# Mutating a nanobody against a Halorussus HalOD1 output domain

The target was a HalOD1 output domain-containing protein from Halorussus, possibly just one domain of the full protein. The binder was a 119-residue nanobody (VHH).

Target sequence: MIDDSDSRLGRVEHDPTTGTYYTNHAGEDAPPSAVVPNALAEITDRRIESLRPLQQVVDPDALDQVFDESAVDDADEVDVSFVYVGFEVNVSSSGVIVLEPVDDEE

Starting nanobody: QVQLVESGGGLVQAGGSLRLSCAASGSISDGDDVGWYRQAPGKQRELVAAIISGNLYVYADSVKGRFTISRDNAKNTVYLQMNSLKPGDTAVYYCNLRRKTGGRVDDYWGQGTQVTVSS

In silico complex, binder last:
């Protein structure tokens, strides 16, 4: 069955002028802990199971809780950064996730 | 029980720097969440910076690029380097340690240290 409404988890957009990739997290169905590995699998053209598990780098539940427990009125008030699979990952409370290749890792 | 004591606050001119320290009475492990919050008069306490699960660095948008959180587990100390200070950074700064043990979450707070940034 093909779901025509399927926004593929971790679907990325690429800005070729900066070399930066963008994706989004949205609520319970698209939490950062699910979006980030799927986005990097797409960016690197790898199967998601071949990536280092996110849990070995960061606590996935803790990452998601940063944005689930926020009591802020402004969606742009916090962001989270970490390095994963050769990318610097920035997750914003606005819903934007930015992924940039790190210069020191291949 | 963990006790947290902040130090390093004070009066500083805009554009200046301060380094806050938070000494813990017990060991800090990589599994602990550590952070700095601030509260200005009449406002709610807000997150400034945190290290979650050992390597997730979280910053409020208003301080990103100017403040750096770090920790030294061997010294049981958490730091906040504050550069390019603005009058809007004036607040009492609180250190926080959050420890998760078997589904239980324990929060420890320091007494706070005043930071005042003059124009």
């Amino acid at each position: 069955m093909i779901d025509d409404s399927d926004s593929r988890l971790g679907r990325v957009e690429h800005d070729p002028t900066t070399g930066t990739y963008y994706t989004n997290h949205a609520g319970e169905d698209a939490p950062p802990s699910a979006v980030v590995p799927n986005a990097l699998a797409e960016i690197t053209d790898r199967r998601i199971e071949s990536l280092r598990p996110l849990q070995q780098v960061v606590d996935p539940d803790a990452l998601d809780q940063v944005f689930d427990e926020s009591a802020v009125d402004d969606a742009d008030e916090v962001d989270v950064s970490f390095v994963y699979v050769g990318f610097e990952v920035n997750v914003s409370s606005s819903g934007v996730i930015v992924l940039e290749p790190v210069d020191d890792e291949e | 029980q963990v006790q947290l004591v902040e130090s390093g606050g004070g009066l500083v001119q805009a554009g200046g720097s301060l380094r806050l320290s938070c000494a813990a009475s017990g060991s800090i492990s990589d599994g602990d969440d550590v952070g700095w919050y601030r509260q200005a008069p009449g406002k709610q306490r807000e997150l400034v910076a945190a290290i979650i699960s050992g390597n997730l660095y979280v910053y409020a948008d208003s301080v990103k690029g100017r403040f750096t959180i770090s920790r030294d587990n061997a010294k049981n100390t958490v730091y906040l380097q504050m550069n390019s200070l603005k009058p809007g950074d004036t607040a009492v700064y609180y250190c926080n340690l959050r420890r998760k043990t078997g589904g239980r979450v324990d929060d420890y707070w320091g007494q706070g240290t005043q930071v005042t940034v003059s124009s």

Residues are numbered sequentially along each chain, not by an antibody scheme. All structures and binding outcomes here were computed, and none was measured.

The site combined a target strand, Val78 to Phe82, with neighboring helical and loop residues. Target Val58, Ala62, Leu63, Val66, Val80 and Phe82 formed a hydrophobic patch with acidic residues around it. In the starting model, binder Tyr57, Tyr59 and Asp61 made backbone-to-backbone hydrogen bonds with target Ser81, Asp79 and Glu77, respectively, much like an extra strand on a sheet. Binder Leu56 and Val58 rested on the patch, and binder Lys64 formed a salt bridge with target Asp79.

Each mutant was built on and compared with the current lead, meaning the best design up to that point.

## Mutant 1: Y57W

Binder Tyr57, in CDR2, paired through its backbone with target Ser81. For the Y57W variant, predicted affinity declined. The mutant had no reliable binding pose, so there were no new contacts to explain why the larger ring fared poorly. The starting design remained the current lead.

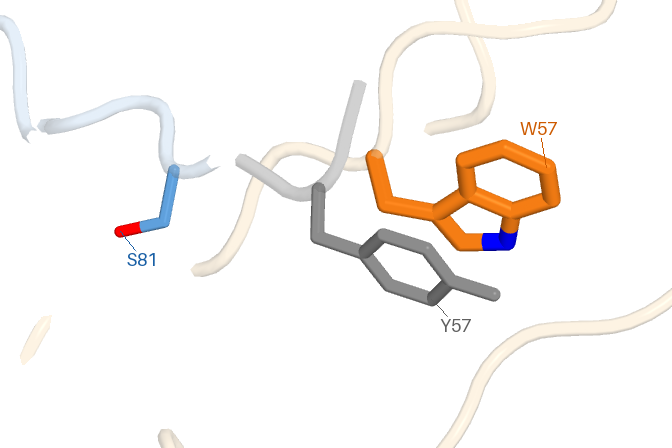
Y57W beside target Ser81, with the old side chain in gray, the new one in orange and the target residue in blue. The close-ups each come from a single predicted structure, whose polar contacts are dashed; a bond that most other predictions lack is treated as absent in the text.

## Mutant 2: L56E

Binder Leu56, in CDR2, lay against target Val58, Ala62, Leu63, Val80 and Phe82. L56E probably left the nanobody binding about as tightly, according to the prediction, and was not kept. The glutamate found no consistent partner and the nanobody docked differently, so the tie was no evidence that the hydrophobic patch accepted a charge.

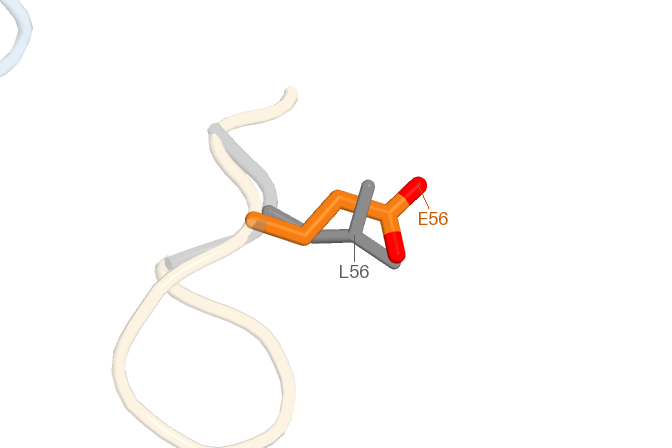
L56E, with the earlier binder superimposed on the mutant's pose and no target residue near enough to draw.

## Mutant 3: L56T

L56T replaced the same patch-contacting leucine with a smaller, branched residue bearing a hydroxyl. Computationally, this mutant bound less well than the current lead and was dropped. It could not be placed on the target with confidence. One possibility is that the hydroxyl was poorly suited to such nonpolar surroundings.

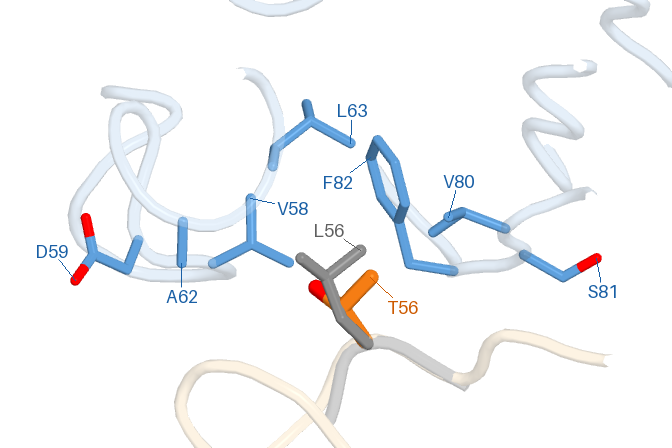
L56T superimposed on the earlier pose, among target residues including Val58, Ala62, Leu63, Val80 and Phe82.

## Mutant 4: Y57Q

Y57Q put a flexible amide in place of the binder ring opposite target Ser81. With it introduced, the predicted verdict was impaired binding, and tyrosine stayed. No dependable pose emerged. Glutamine can make the same backbone bond, which suggested that the side chain mattered in some other way.

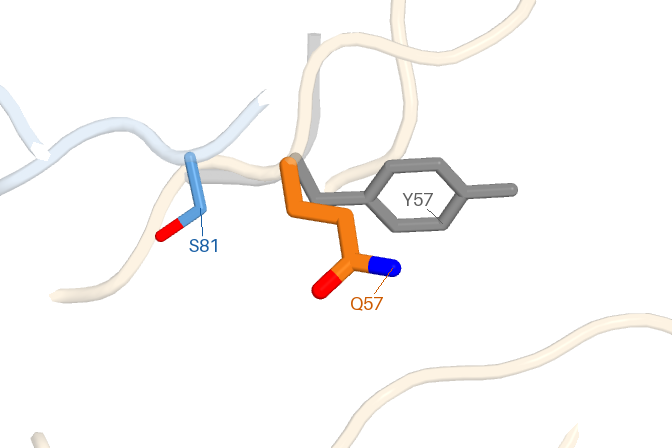
Y57Q next to target Ser81.

## Mutant 5: V58I

Binder Val58, in CDR2, touched target Val66 and Val80, and V58I lengthened it by one carbon. The short version: predicted binding was worse, so valine was retained. The docking was uncertain, leaving a lack of room for the extra methyl group as only a guess.

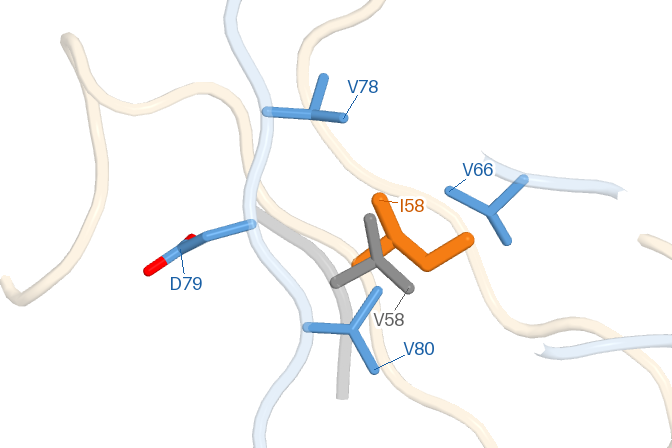
Binder mutation V58I with target Val66, Val78, Asp79 and Val80.

## Mutant 6: N55V

Binder Asn55, in CDR2, hydrogen-bonded to the backbone of target Val57. For the N55V variant, modelled affinity fell, and the mutation was discarded. There was no trustworthy pose to inspect, but a valine side chain cannot hydrogen-bond, and its branching may also have suited the loop poorly.

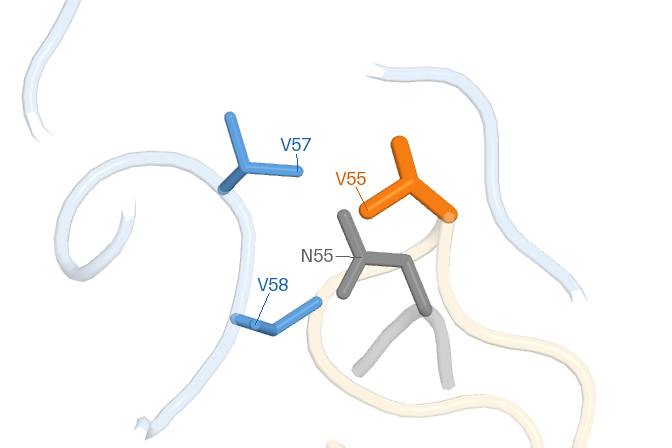
N55V near target Val57 and Val58.

## Mutant 7: L56A

L56A cut binder Leu56, which spanned the patch from target Val58 to Phe82, down to a methyl group. The prediction was that this left the nanobody binding far more tightly, and it became the current lead.

Ala56 still touched target Val58 and Phe82. Nearby, binder Ile52 now met target Val58, and binder Ser53 hydrogen-bonded to the backbone of target Asp59. Leucine may have propped the loop away from the surface, whereas a small nonpolar residue let it settle. The gain came even though binder Asp61 now sat near the like charge of target Glu77.

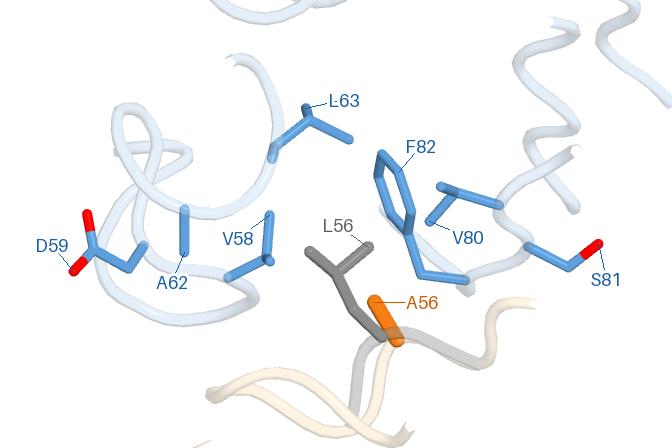
L56A among target residues including Val58, Asp59, Ala62, Val80 and Phe82.

## Mutant 8: N55P

In the L56A lead, binder Asn55 only grazed target Val57, Ser81 and Phe82. Computationally, the nanobody carrying N55P compared unfavorably with that lead and was set aside. Proline brushed target Val57 and Phe82, while the bond from binder Ser53 to target Asp59 became a backbone-to-backbone one. The rigid ring may have reshaped the loop.

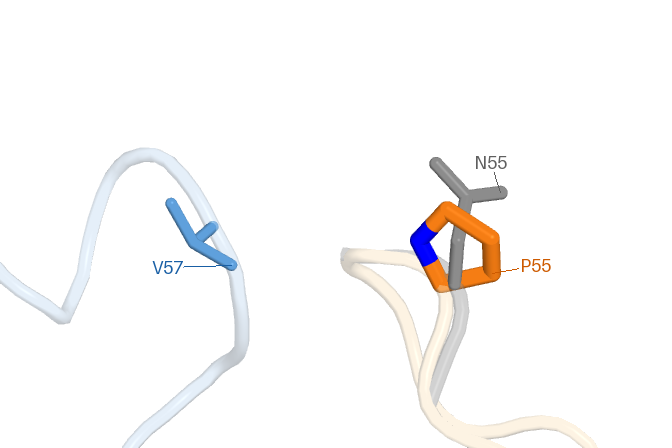
N55P beside target Val57.

## Mutant 9: S53R

Binder Ser53, in CDR2, hydrogen-bonded to the backbone of target Asp59. Once S53R was introduced, the computed verdict was a large impairment, so serine stayed. Arginine leaned on Asp59 without that bond or a salt bridge, and binder Ile52 lost its contact with target Val58. Its bulk seemed to outweigh any benefit from the opposite charge.

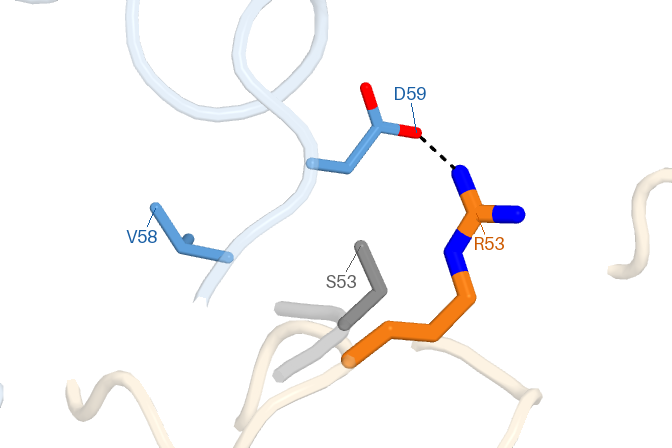
S53R with target Val58 and Asp59.

## Mutant 10: Y57W

Binder Tyr57 still paired with target Ser81, but this time Y57W was made alongside Ala56. In short, better binding was predicted, and L56A+Y57W became the current lead.

Tryptophan kept the same backbone bond, so the contacts did not explain the gain. The same mutation had hurt next to Leu56, which showed that its modelled effect depended on the neighboring residue.

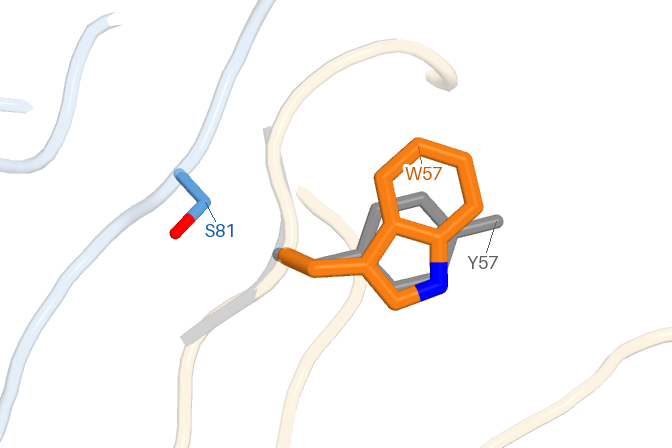
Y57W in the Ala56 background, beside target Ser81.

## Mutant 11: T101P

Binder Thr101, in CDR3, had no consistent contact with the target. For the T101P variant, predicted affinity held steady, and the lead was unchanged. Proline had no regular partner either, which probably explained the tolerance.

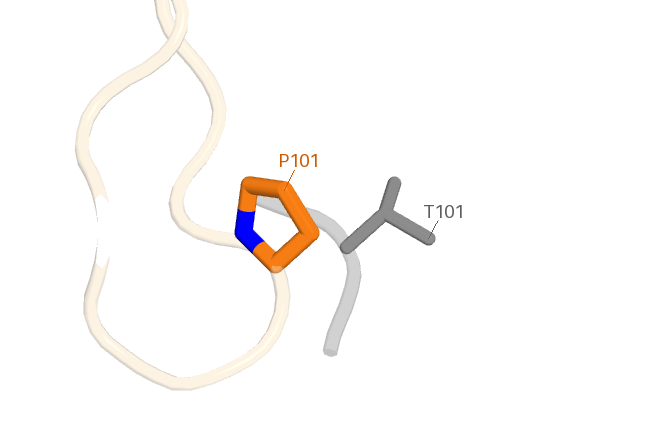
T101P, with no target residue close enough to show.

## Mutant 12: W57V

W57V exchanged the binder's large ring opposite target Ser81 for a small residue common in strands. This was predicted to leave the nanobody binding far less tightly, and tryptophan was kept. The backbone bond survived and binder Ile52 even gained contact with target Ala62, so the contacts did not account for the loss. An aromatic ring here may have helped support the binder's own conformation.

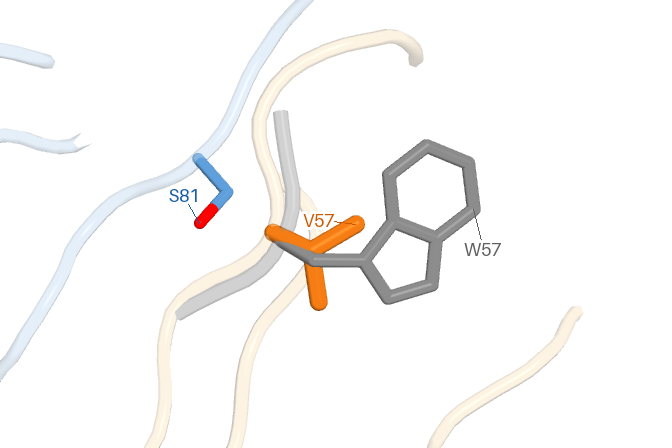
W57V next to target Ser81.

## Mutant 13: D33F

Binder Asp33, in CDR1, made only glancing contact with target Ala62. Computationally, the nanobody carrying D33F bound better than the current lead, and D33F+L56A+Y57W took over.

Phe33 itself only skimmed target Ala62 and Val66. Elsewhere, binder framework residues Tyr37 and Leu47 came against target Glu69 and Val66, respectively, and binder Ile52 reached target Ala62. Replacing a negative charge with a ring may have let this face of the nanobody approach the acidic target's helix.

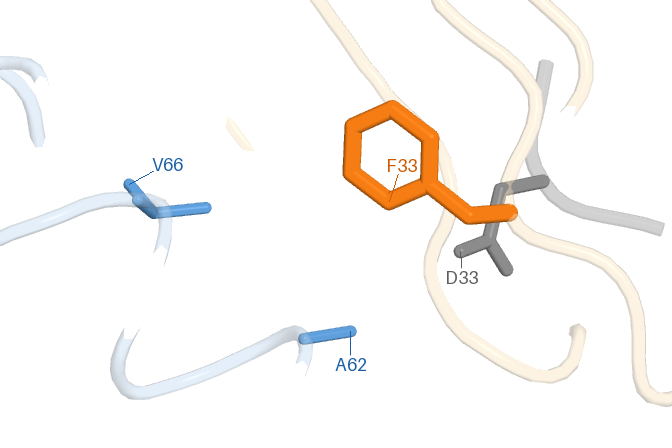
D33F with target Ala62 and Val66.

## Mutant 14: F33Y

F33Y added a hydroxyl to binder Phe33, which lightly touched target Ala62 and Val66. The predicted verdict was no real change, and phenylalanine stayed. Tyrosine kept those faint contacts and also brushed target Glu69, suggesting that either uncharged ring would serve.

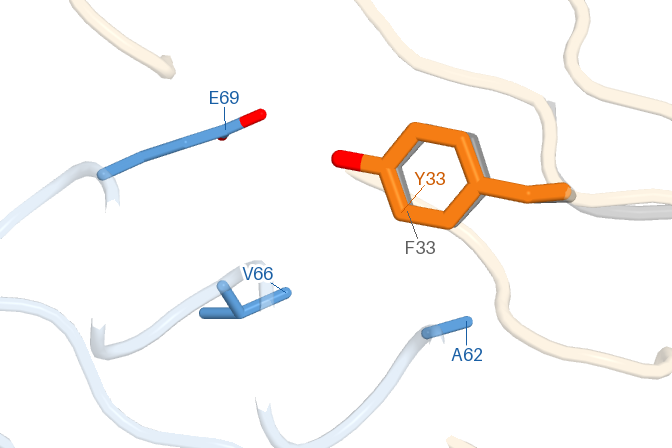
F33Y near target Ala62, Val66 and Glu69.

## Mutant 15: S53I

Binder Ser53 now rested on target Val58 as well as bonding to the backbone of target Asp59. The short version for S53I: much worse predicted binding, and it was rejected. Isoleucine touched Asp59 without the hydrogen bond, and binder Asn55 lost the bond and packing it had with target Val57 in the lead. A bulky nonpolar group probably displaced this part of the loop.

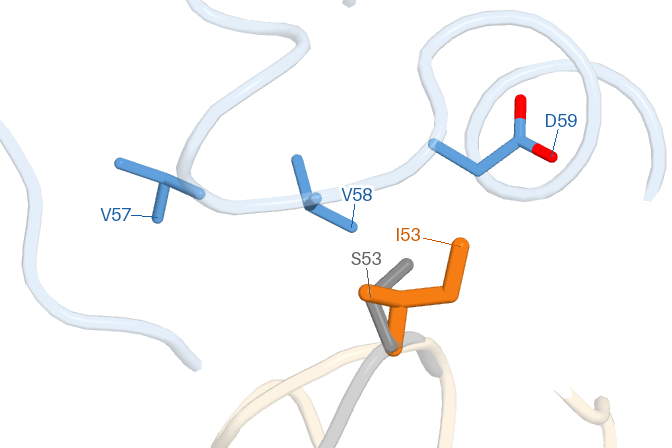
S53I with target Val57, Val58 and Asp59.

## Mutant 16: A56E

Binder Ala56 sat against target Phe82. For the A56E variant, computed affinity dropped sharply, and alanine was retained. No convincing pose was found, plausibly because a longer, charged side chain was costly to bury in the patch. Glutamate had earlier tied with leucine, but in a different pose and against a lead with much weaker predicted binding.

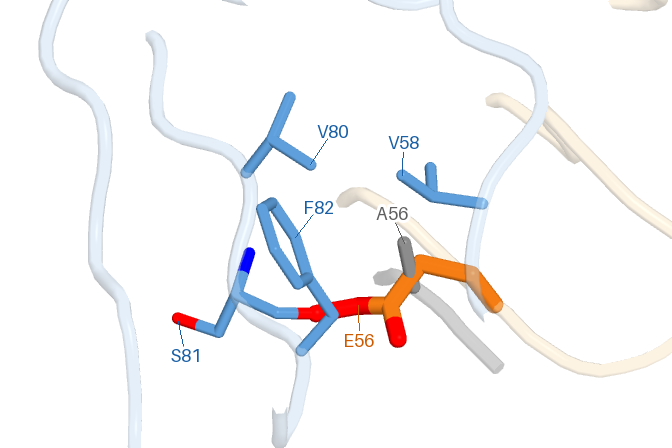
A56E with target Val58, Val80, Ser81 and Phe82.

## Mutant 17: I52T

Binder Ile52, in CDR2, nestled against target Val58 and Ala62. I52T was expected to leave the nanobody binding far less tightly and was not carried forward. Its placement was unreliable, but the shorter, more polar threonine probably covered these nonpolar residues less well.

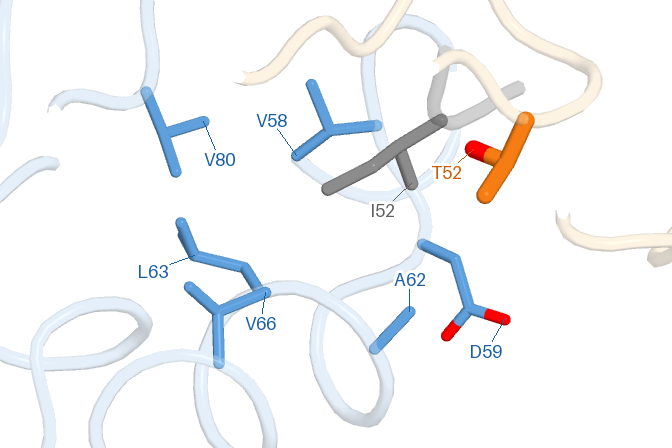
I52T among target residues including Val58, Ala62, Leu63 and Val66.

## Mutant 18: K100R

Binder Lys100, in CDR3, formed salt bridges with target Asp59 and Asp61. Computationally, the K100R mutant bound comparably to the current lead, which kept its lysine. Arginine bridged to target Asp59 and lay against target Asp61, so preserving the positive charge may have been enough.

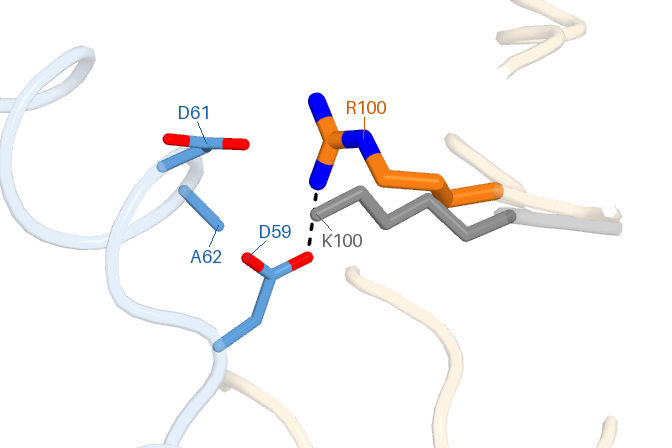
K100R with target Asp59, Asp61 and Ala62.

## Mutant 19: S53N

S53N placed an amide where binder Ser53 touched target Val58 and bonded to the backbone of target Asp59. The modelled verdict was essentially unchanged binding, and serine stayed. Asparagine preserved both interactions and added contact with Asp59. Unlike arginine and isoleucine, it appeared to combine a compact size with the needed hydrogen bond.

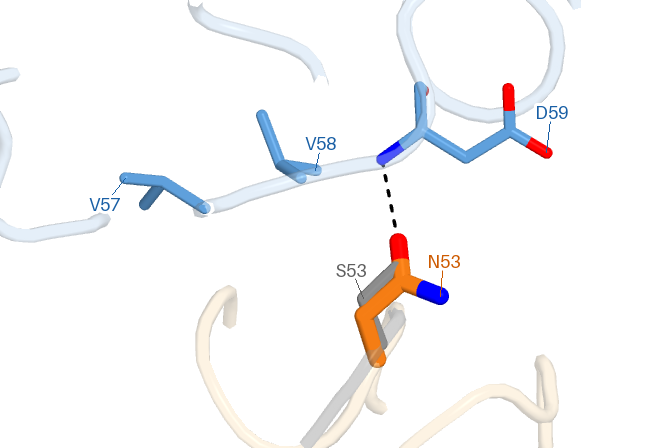
S53N beside target Val57, Val58 and Asp59.

## The best design: D33F+L56A+Y57W

The best design overall carried D33F+L56A+Y57W. It was predicted to bind far better than the starting nanobody, and its interface was modelled with confidence.

Final sequence: QVQLVESGGGLVQAGGSLRLSCAASGSISDGDFVGWYRQAPGKQRELVAAIISGNAWVYADSVKGRFTISRDNAKNTVYLQMNSLKPGDTAVYYCNLRRKTGGRVDDYWGQGTQVTVSS

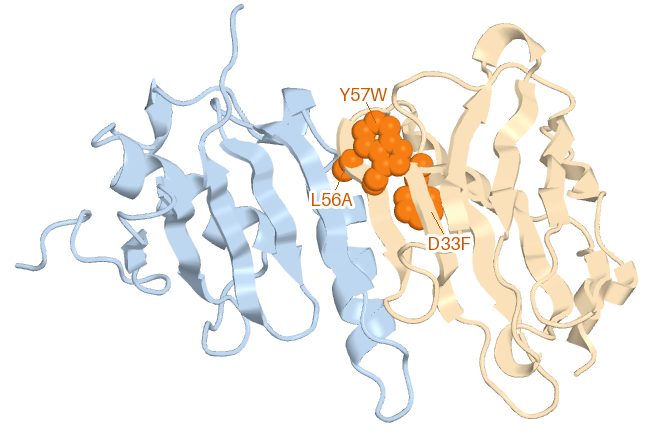
The whole final complex, with the target in pale blue, the binder in pale orange and the side chains changed by D33F+L56A+Y57W as orange spheres.

## What this target wants from a binder

The predictions favored an interface built around CDR2. The backbones of binder residues 57, 59 and 61 paired with target Ser81, Asp79 and Glu77, while binder Ile52, Ala56 and Val58 covered the hydrophobic patch. Fit appeared to matter more than bulk: alanine did best at binder position 56, valine beat isoleucine at 58, and isoleucine beat threonine at 52.

Around that core, the predictions favored a compact hydrogen-bonding residue at binder position 53 (serine or asparagine), asparagine at 55, and phenylalanine or tyrosine at 33. Tryptophan was preferred at 57, but only once Ala56 was present.

Polar and positive groups met the acidic rim. Binder Lys64 paired with target Asp79, binder Arg98 with target Glu69 and Gln65, and binder Lys100 with target Asp59 and Asp61. From the framework, Tyr37, Leu47 and Ser62 engaged target Glu69, Val66 and Asp76, respectively. Of these binder positions only 100 was varied, and arginine served about as well there.

The predictions argued against large or polar residues at binder position 56, arginine or isoleucine at 53, valine or proline at 55, loss of the aromatic ring at 57, and aspartate at 33.